# Tuning a nanobody against an SseB N-terminal domain protein

The target is an SseB protein N-terminal domain-containing protein from Pseudonocardiaceae, possibly just one domain of it.

Target sequence: MAYVPATVVAEDVAFELRRTAEGGLALPAYSTLDDLVRCCGPRQRWVSVRTEGVAECARACGADVVLWDVALPEEAFR

Starting nanobody: EVQLVESGGGLVQAGGSLRLSCVASGIIISEYIIAWYRQPPGNERDWVATISRNVIAYADSVKGRFTVSRDNAKNTLYLQMNSLEPEDTATYYCWDKNNKIWGQGTLVTVSS

Here is the predicted structure of the unmutated complex.
Amino acid sequence: MAYVPATVVAEDVAFELRRTAEGGLALPAYSTLDDLVRCCGPRQRWVSVRTEGVAECARACGADVVLWDVALPEEAFR
Amino acid sequence: EVQLVESGGGLVQAGGSLRLSCVASGIIISEYIIAWYRQPPGNERDWVATISRNVIAYADSVKGRFTVSRDNAKNTLYLQMNSLEPEDTATYYCWDKNNKIWGQGTLVTVSS
């Protein structure tokens, strides 16, 4: 399972995308929950995604790339 | 015809565990968006968890205590409930978001 930043309202899931330096959209994904907390802060909301399904989720929500285990700037923490 | 049948409800003491089942017919459960809801006595139905082909999501109130899993060979969804508290007392339903079909529910009572 991968851990992916997302907003969840009841059964509705919206992935939280990030801008890349090139101006595209990235889907951040994390190998462990500890990595997500370290990289995004302890208040980051998330969903579990089958690791082999992350690319499908990225395409479905319009992300140009998946970025694994990338730290957010601390000012971007929730 | 799509049917969802919940089972496994009962009376359990606080701190205990219970596993609910939702058996599906008329759909292939791994290809549909299925959710667990619960309705406490005298209250509205509350979302508990959702599973789709790739994604599992939980309500904040149950994260770390409840686990959703799927047995595709039996076309069955499970809700493992651990560290139960009296506020978990409710009728638990599975729900097929694609077809808008509810199961009939299974009652869970958590006593203190």
């Amino acid at each position: 399972m991968a851990y992916v930043p997302a907003t969840v309202v009841a059964e509705d899931v919206a992935f939280e995308l990030r801008r890349t330096a090139e101006g595209g959209l990235a889907l951040p994904a994390y190998s462990t929950l500890d990595d997500l907390v370290r990289c995004c802060g302890p208040r980051q909301r998330w969903v579990s995604v089958r690791t082999e399904g992350v690319a499908e989720c990225a395409r479905a929500c319009g992300a140009d790339v998946v970025l694994w285990d990338v730290a957010l700037p601390e000012e971007a923490f929730r | 015809e799509v049917q969802l049948v919940e089972s496994g409800g009962g009376l359990v003491q606080a701190g205990g565990s219970l596993r609910l089942s939702c058996v599906a017919s008329g759909i292939i459960i791994s290809e549909y968006i299925i959710a667990w809801y619960r309705q406490p006595p005298g209250n509205e139905r509350d979302w508990v968890a959702t599973i789709s082909r790739n994604v599992i999501a939980y309500a904040d109130s149950v994260k770390g205590r409840f686990t959703v899993s799927r047995d595709n060979a039996k076309n069955t969804l499970y809700l493992q409930m651990n560290s139960l508290e009296p506020e978990d007392t409710a009728t638990y339903y599975c729900w097929d978001k694609n077809n808008k079909i509810w199961g009939q529910g299974t009652l869970v009572t958590v006593s203190s």

The site includes the target's acidic E11 and D12, strand residues V8, V13 and W46 to V49, loop residue R50, and a helix bearing G53 and E56. Numbering is sequential along each chain, not an antibody scheme. All structures and effects on binding are computed rather than measured.

## Mutant 1: T50L and K97W

Problem: Binder T50 in CDR2 and K97 in CDR3 both touch target E11, and K97 forms a salt bridge with target D12. What do hydrophobic replacements do?

Solution: Predicted affinity falls sharply, and the starting design remains the current lead. No reliable pose emerges. Surrounding acidic residues with nonpolar groups may be costly, but neither mutation is isolated.

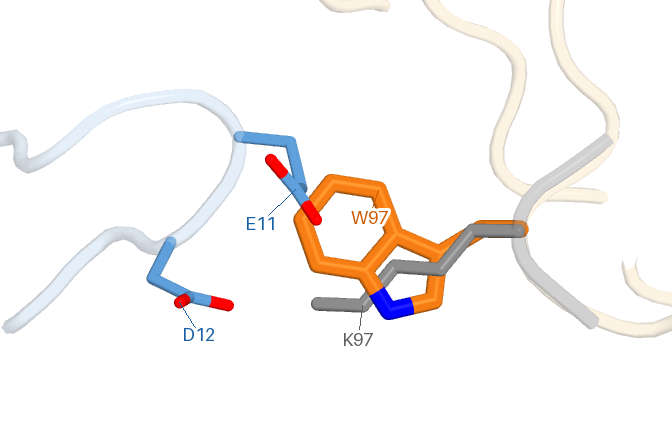
K97W overlaid on the earlier pose, with the old side chain gray, the new one orange, and target E11 and D12 blue. Here and below, any dashes link polar atoms that lie close in one sampled model; some don't hold up in repeat predictions, and the text doesn't count them.

## Mutant 2: T50R

Problem: Binder T50 rests against target E11. How does a long, positive arginine compare?

Solution: It is computed to be favorable and becomes the current lead. Binder R50 hydrogen-bonds to the backbone of target E11 and contacts E11 and V13. Target E11 also gains a salt bridge with binder K97 while losing its packing against binder W95. Arginine's reach and charge probably suit this acidic patch.

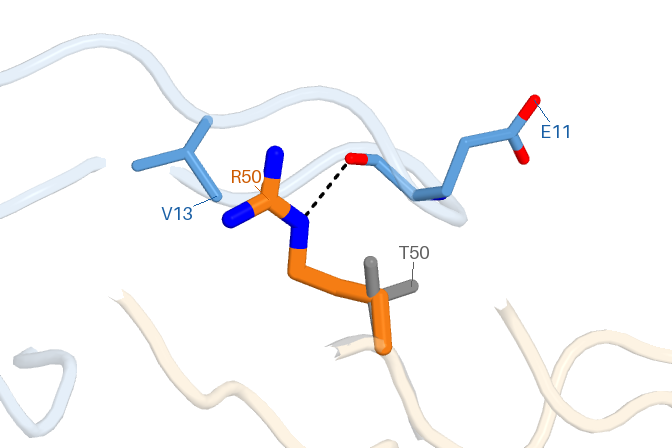
T50R with target E11 and V13.

## Mutant 3: A35I and R50P

Problem: Binder A35 in CDR1 only grazes target E11, while binder R50 engages E11 and V13. What happens with isoleucine and proline?

Solution: The mutant is a much poorer predicted binder, without a dependable pose. Proline cannot donate arginine's hydrogen bond and may distort the backbone, though crowding by isoleucine could also matter.

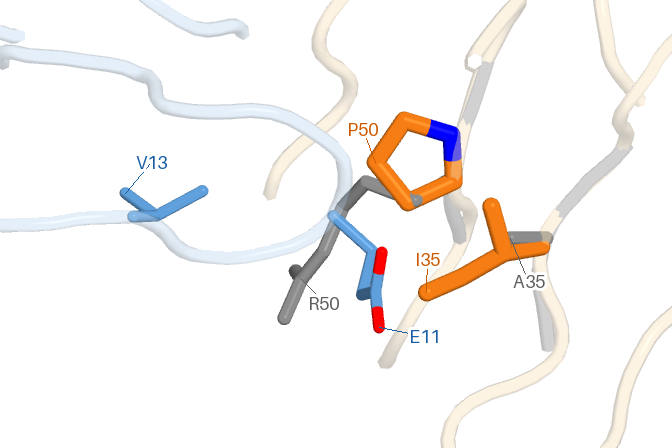
R50P and A35I overlaid on the earlier pose, with target E11 and V13.

## Mutant 4: R53E

Problem: Binder R53 in CDR2 forms a salt bridge with target E56. What does reversing its charge do?

Solution: Predicted affinity is essentially unchanged, and the mutation is not kept. Binder E53 now sits near the similarly charged target E56, so the original bridge probably contributes little.

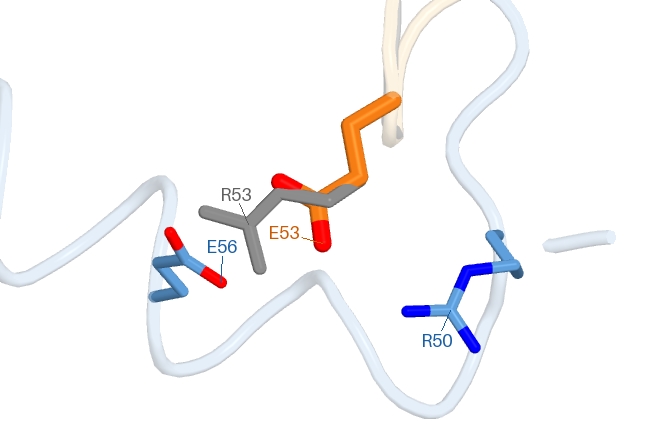
R53E with target R50 and E56.

## Mutant 5: N54Y

Problem: Binder N54 in CDR2 pairs backbones with target R50, also hydrogen-bonds to R50 and E56, and touches G53. How does tyrosine fare?

Solution: It performs about equally in silico, so the current lead stands. Y54 retains the backbone bond and lies against target R50, G53, E56 and C57. This packing may offset the loss of asparagine's other hydrogen bonds and binder R53's salt bridge.

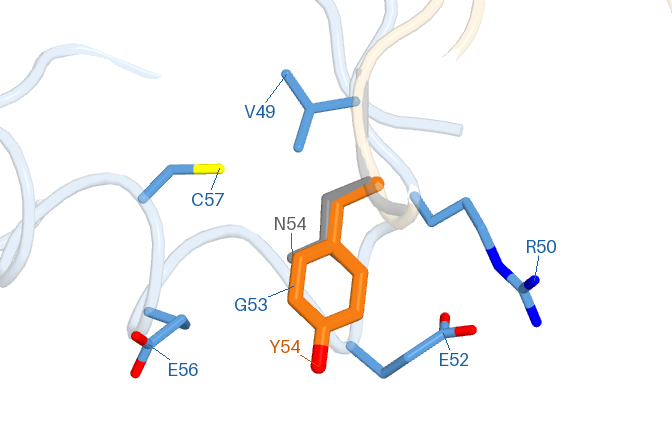
N54Y with target R50, G53, E56 and C57.

## Mutant 6: I56R and A57Q

Problem: In CDR2, binder I56 touches target M1 and pairs backbones with S48, while binder A57 meets target V8 and V47. What do long polar side chains do here?

Solution: They are predicted to weaken binding greatly, and the nanobody cannot be placed reliably. Glutamine may fit poorly against the valines, although arginine's share is unknown.

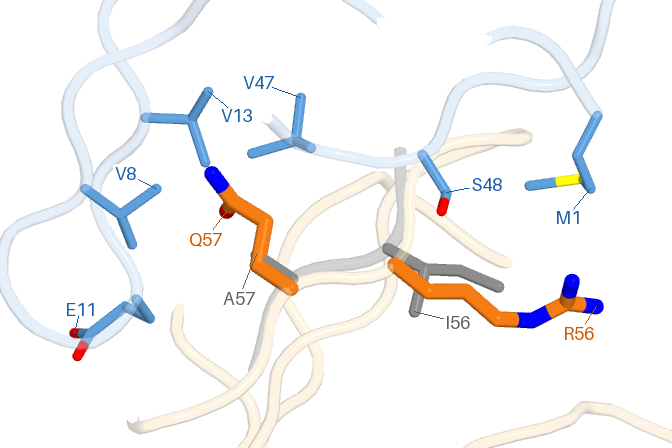
A57Q and I56R overlaid on the earlier pose, with target M1, V8, V47 and S48.

## Mutant 7: R50T and S52N

Problem: Binder R50 engages target E11 and V13, whereas binder S52 in CDR2 has no lasting target contact. What follows from restoring threonine and adding asparagine?

Solution: The mutant underperforms badly in silico. T50 only brushes target E11, N52 finds no steady partner, and binder K97 loses its bridge to target D12. Removing arginine probably explains part of the drop, but S52N may add to it.

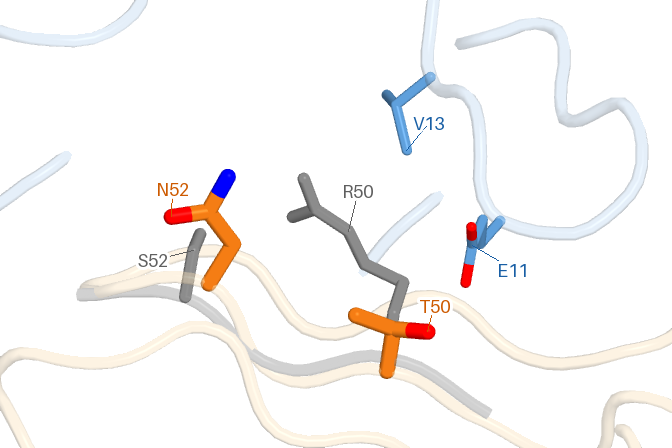
R50T and S52N with target E11 and V13.

## Mutant 8: R50Y

Problem: Binder R50 contacts target E11 and V13 and hydrogen-bonds to the E11 backbone. How does an aromatic ring compare?

Solution: It is computed to be strongly unfavorable, so arginine stays. Y50 still touches both residues but lacks the hydrogen bond. Target E11 loses contact with binder W47, although its backbone gains a bond from binder K97. Bulk alone apparently cannot replace arginine's charge and bonding.

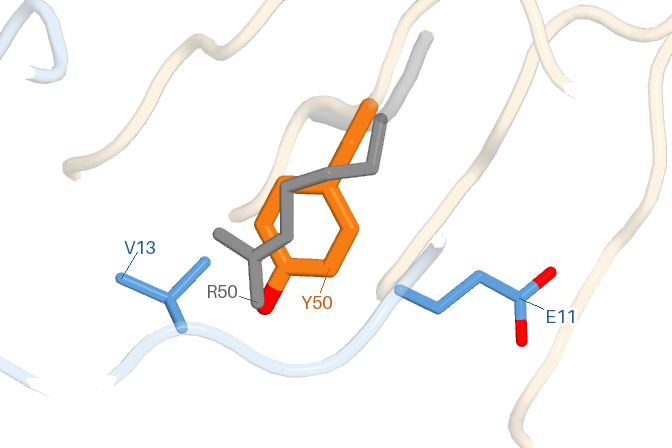
R50Y with target E11 and V13.

## Mutant 9: N54Y and I56Y

Problem: Binder N54 hydrogen-bonds to target R50 and E56, and binder I56 meets target M1 and S48. What does tyrosine at both positions do?

Solution: Predicted affinity rises, and both mutations join T50R in the current lead. Y54 lies against target R50, G53 and E56, and Y56 against M1, S48 and R50. Backbone pairing persists, though binder R53's bridge and binder A57's contact with target V8 disappear. Since N54Y alone is neutral, the gain likely comes from Y56's broader packing, perhaps aided by Y54.

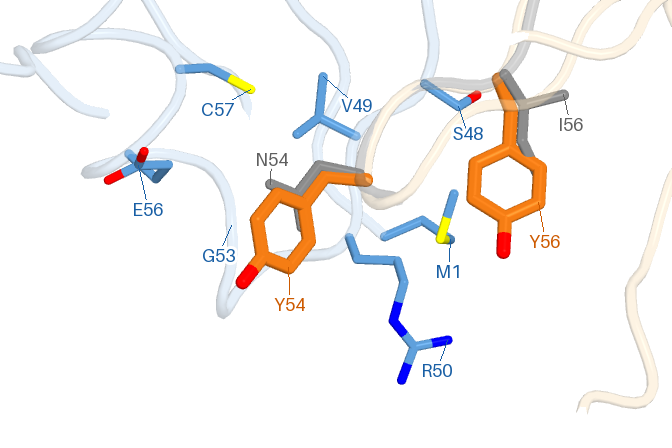
N54Y and I56Y with target M1, S48, R50, G53 and E56.

## Mutant 10: Y56N

Problem: Binder Y56 spans target M1, S48 and R50. What does a small amide do instead?

Solution: It is predicted to weaken binding. N56 keeps the backbone bond to target S48 but loses the packing, suggesting that the ring itself contributes.

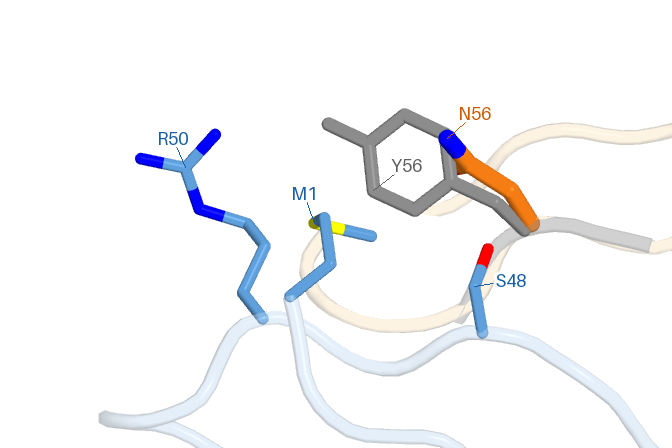
Y56N with target M1, S48 and R50.

## Mutant 11: A35M and V55L

Problem: Binder A35 scarcely reaches target E11, and binder V55 in CDR2 sits against target V13 and V47. What if both grow?

Solution: Predicted affinity falls steeply. M35 reaches target E11 and L55 adds target F15, but E11 loses its packing with binder R50 and its hydrogen bond with binder W95. The extra bulk may disturb the arrangement around E11, with either mutation potentially responsible.

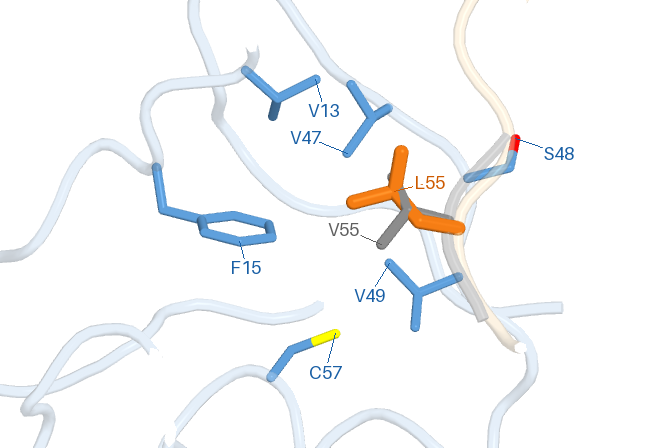
V55L with target V13, F15 and V47.

## Mutant 12: V55A and A57K

Problem: Binder V55 contacts target V13 and V47, and binder A57 also meets V47. What happens when the first shrinks and the second becomes lysine?

Solution: The pair is computed to be highly unfavorable and yields no trustworthy pose. Lost hydrophobic packing, a long charged side chain beside valines, or both could explain this.

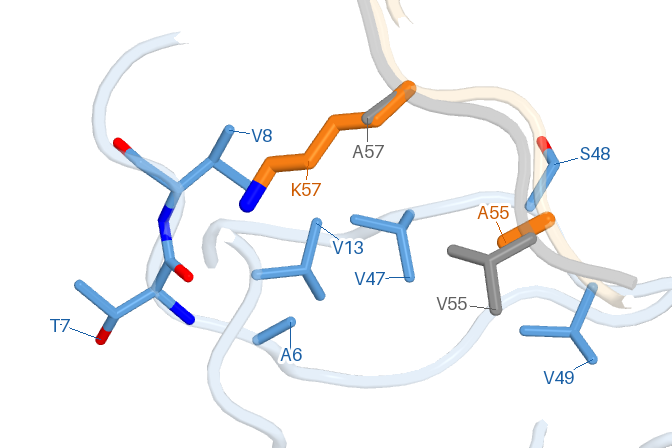
V55A and A57K overlaid on the earlier pose, with target V8, V13 and V47.

## Mutant 13: Y54S and K97Q

Problem: Binder Y54 covers target R50, G53 and E56, while binder K97 forms salt bridges with target E11 and D12. How do serine and glutamine compare?

Solution: The mutant underperforms in silico. S54 retains only its backbone bond. Q97 touches target E11 and hydrogen-bonds to its backbone, but cannot form salt bridges. Lost packing and lost charge may both matter.

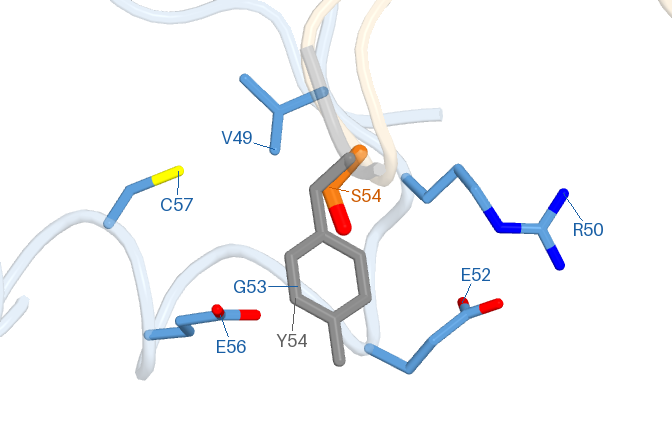
Y54S with target R50, G53 and E56.

## Mutant 14: Y56Q and K97R

Problem: Binder Y56 rests on target M1, S48 and R50, and binder K97 pairs with target E11 and D12. What do glutamine and arginine do?

Solution: This is a poorer predicted binder. R97 preserves the salt bridges, whereas Q56 hydrogen-bonds to target S48 without the ring's packing. As with Y56N, losing the ring is the likely cause.

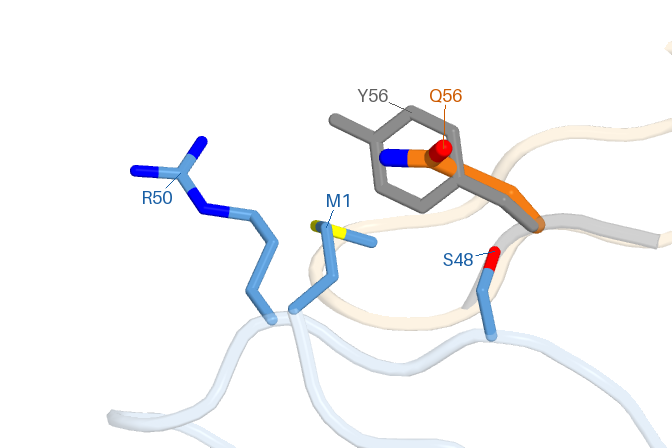
Y56Q with target M1, S48 and R50.

## Mutant 15: Y54A and K97Y

Problem: Binder Y54 leans on target R50 and the helix, and binder K97 bridges target E11 and D12. How do alanine and tyrosine fare?

Solution: They are predicted to weaken binding severely. A54 keeps just its backbone bond, and Y97 trades the salt bridges for a hydrogen bond to target E11. Binder W95 loses its bond to E11 and binder R50 its contact with target V13, so the new ring may disrupt its neighbors, though the mutations are not separated.

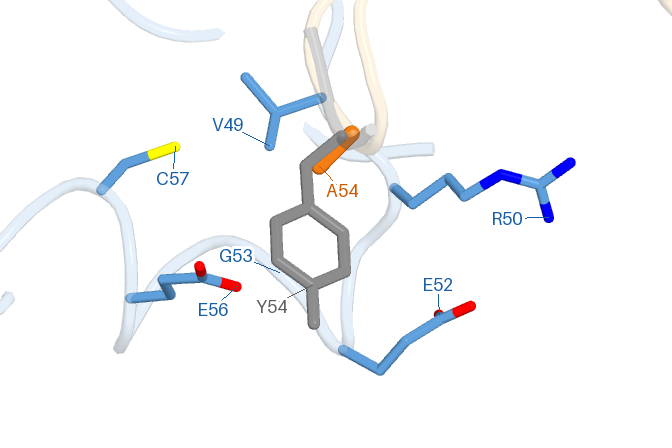
Y54A with target R50, G53 and E56.

## Mutant 16: Y32N and A57G

Problem: Binder Y32 in CDR1 has no persistent target contact, and binder A57 touches target V47. What if both shrink?

Solution: The mutant outperforms the current lead in silico and replaces it. N32 still has no steady partner, G57 only skims target V47, and binder I33 now touches target E11. A subtle repositioning is possible, but the contacts do not clearly explain the gain or assign it to either mutation.

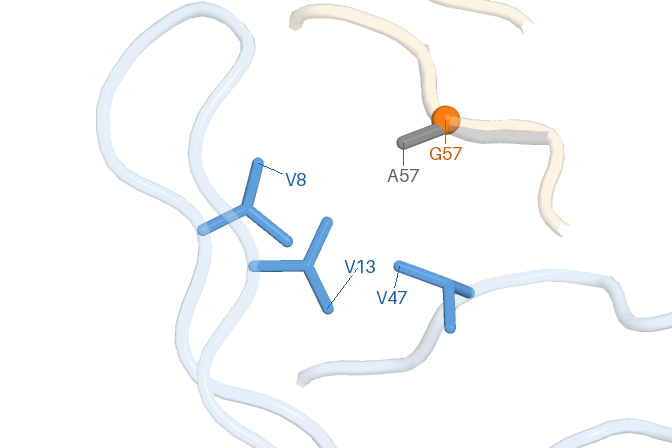
A57G with target V8, V13 and V47.

## What this target wants from a binder

Mutant 16 is the best design overall, carrying Y32N, T50R, N54Y, I56Y and A57G. It is a far better predicted binder than the start, with a confidently modelled interface.

Final sequence: EVQLVESGGGLVQAGGSLRLSCVASGIIISENIIAWYRQPPGNERDWVARISRYVYGYADSVKGRFTVSRDNAKNTLYLQMNSLEPEDTATYYCWDKNNKIWGQGTLVTVSS

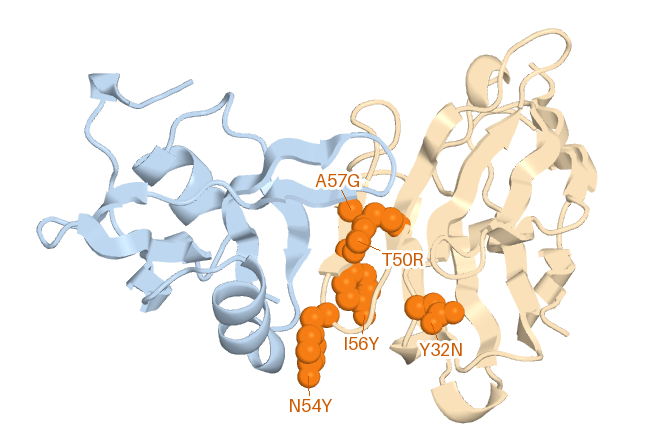
The final complex, with the target pale blue, the binder pale orange, and side chains that differ from the start as orange spheres.

The predictions favor positive side chains facing target E11 and D12: arginine at binder position 50 and lysine at 97, where arginine keeps the same bridges. Binder Y37 and W95 add hydrogen bonds to E11, while I33 and W47 supply packing.

Along CDR2, they favor backbone pairing from binder positions 54 and 56 to target R50 and S48, with tyrosine at 56 and valine at 55. Position 54 accepts asparagine or tyrosine, 57 suits glycine or alanine, and 53 tolerates either charge.

They disfavor uncharged replacements at binder position 50 and amides at 56. On the less direct evidence of paired mutations, they also argue against enlarging 35 or 57, resizing 55, shrinking 54 to serine or alanine, and removing the charge at 97.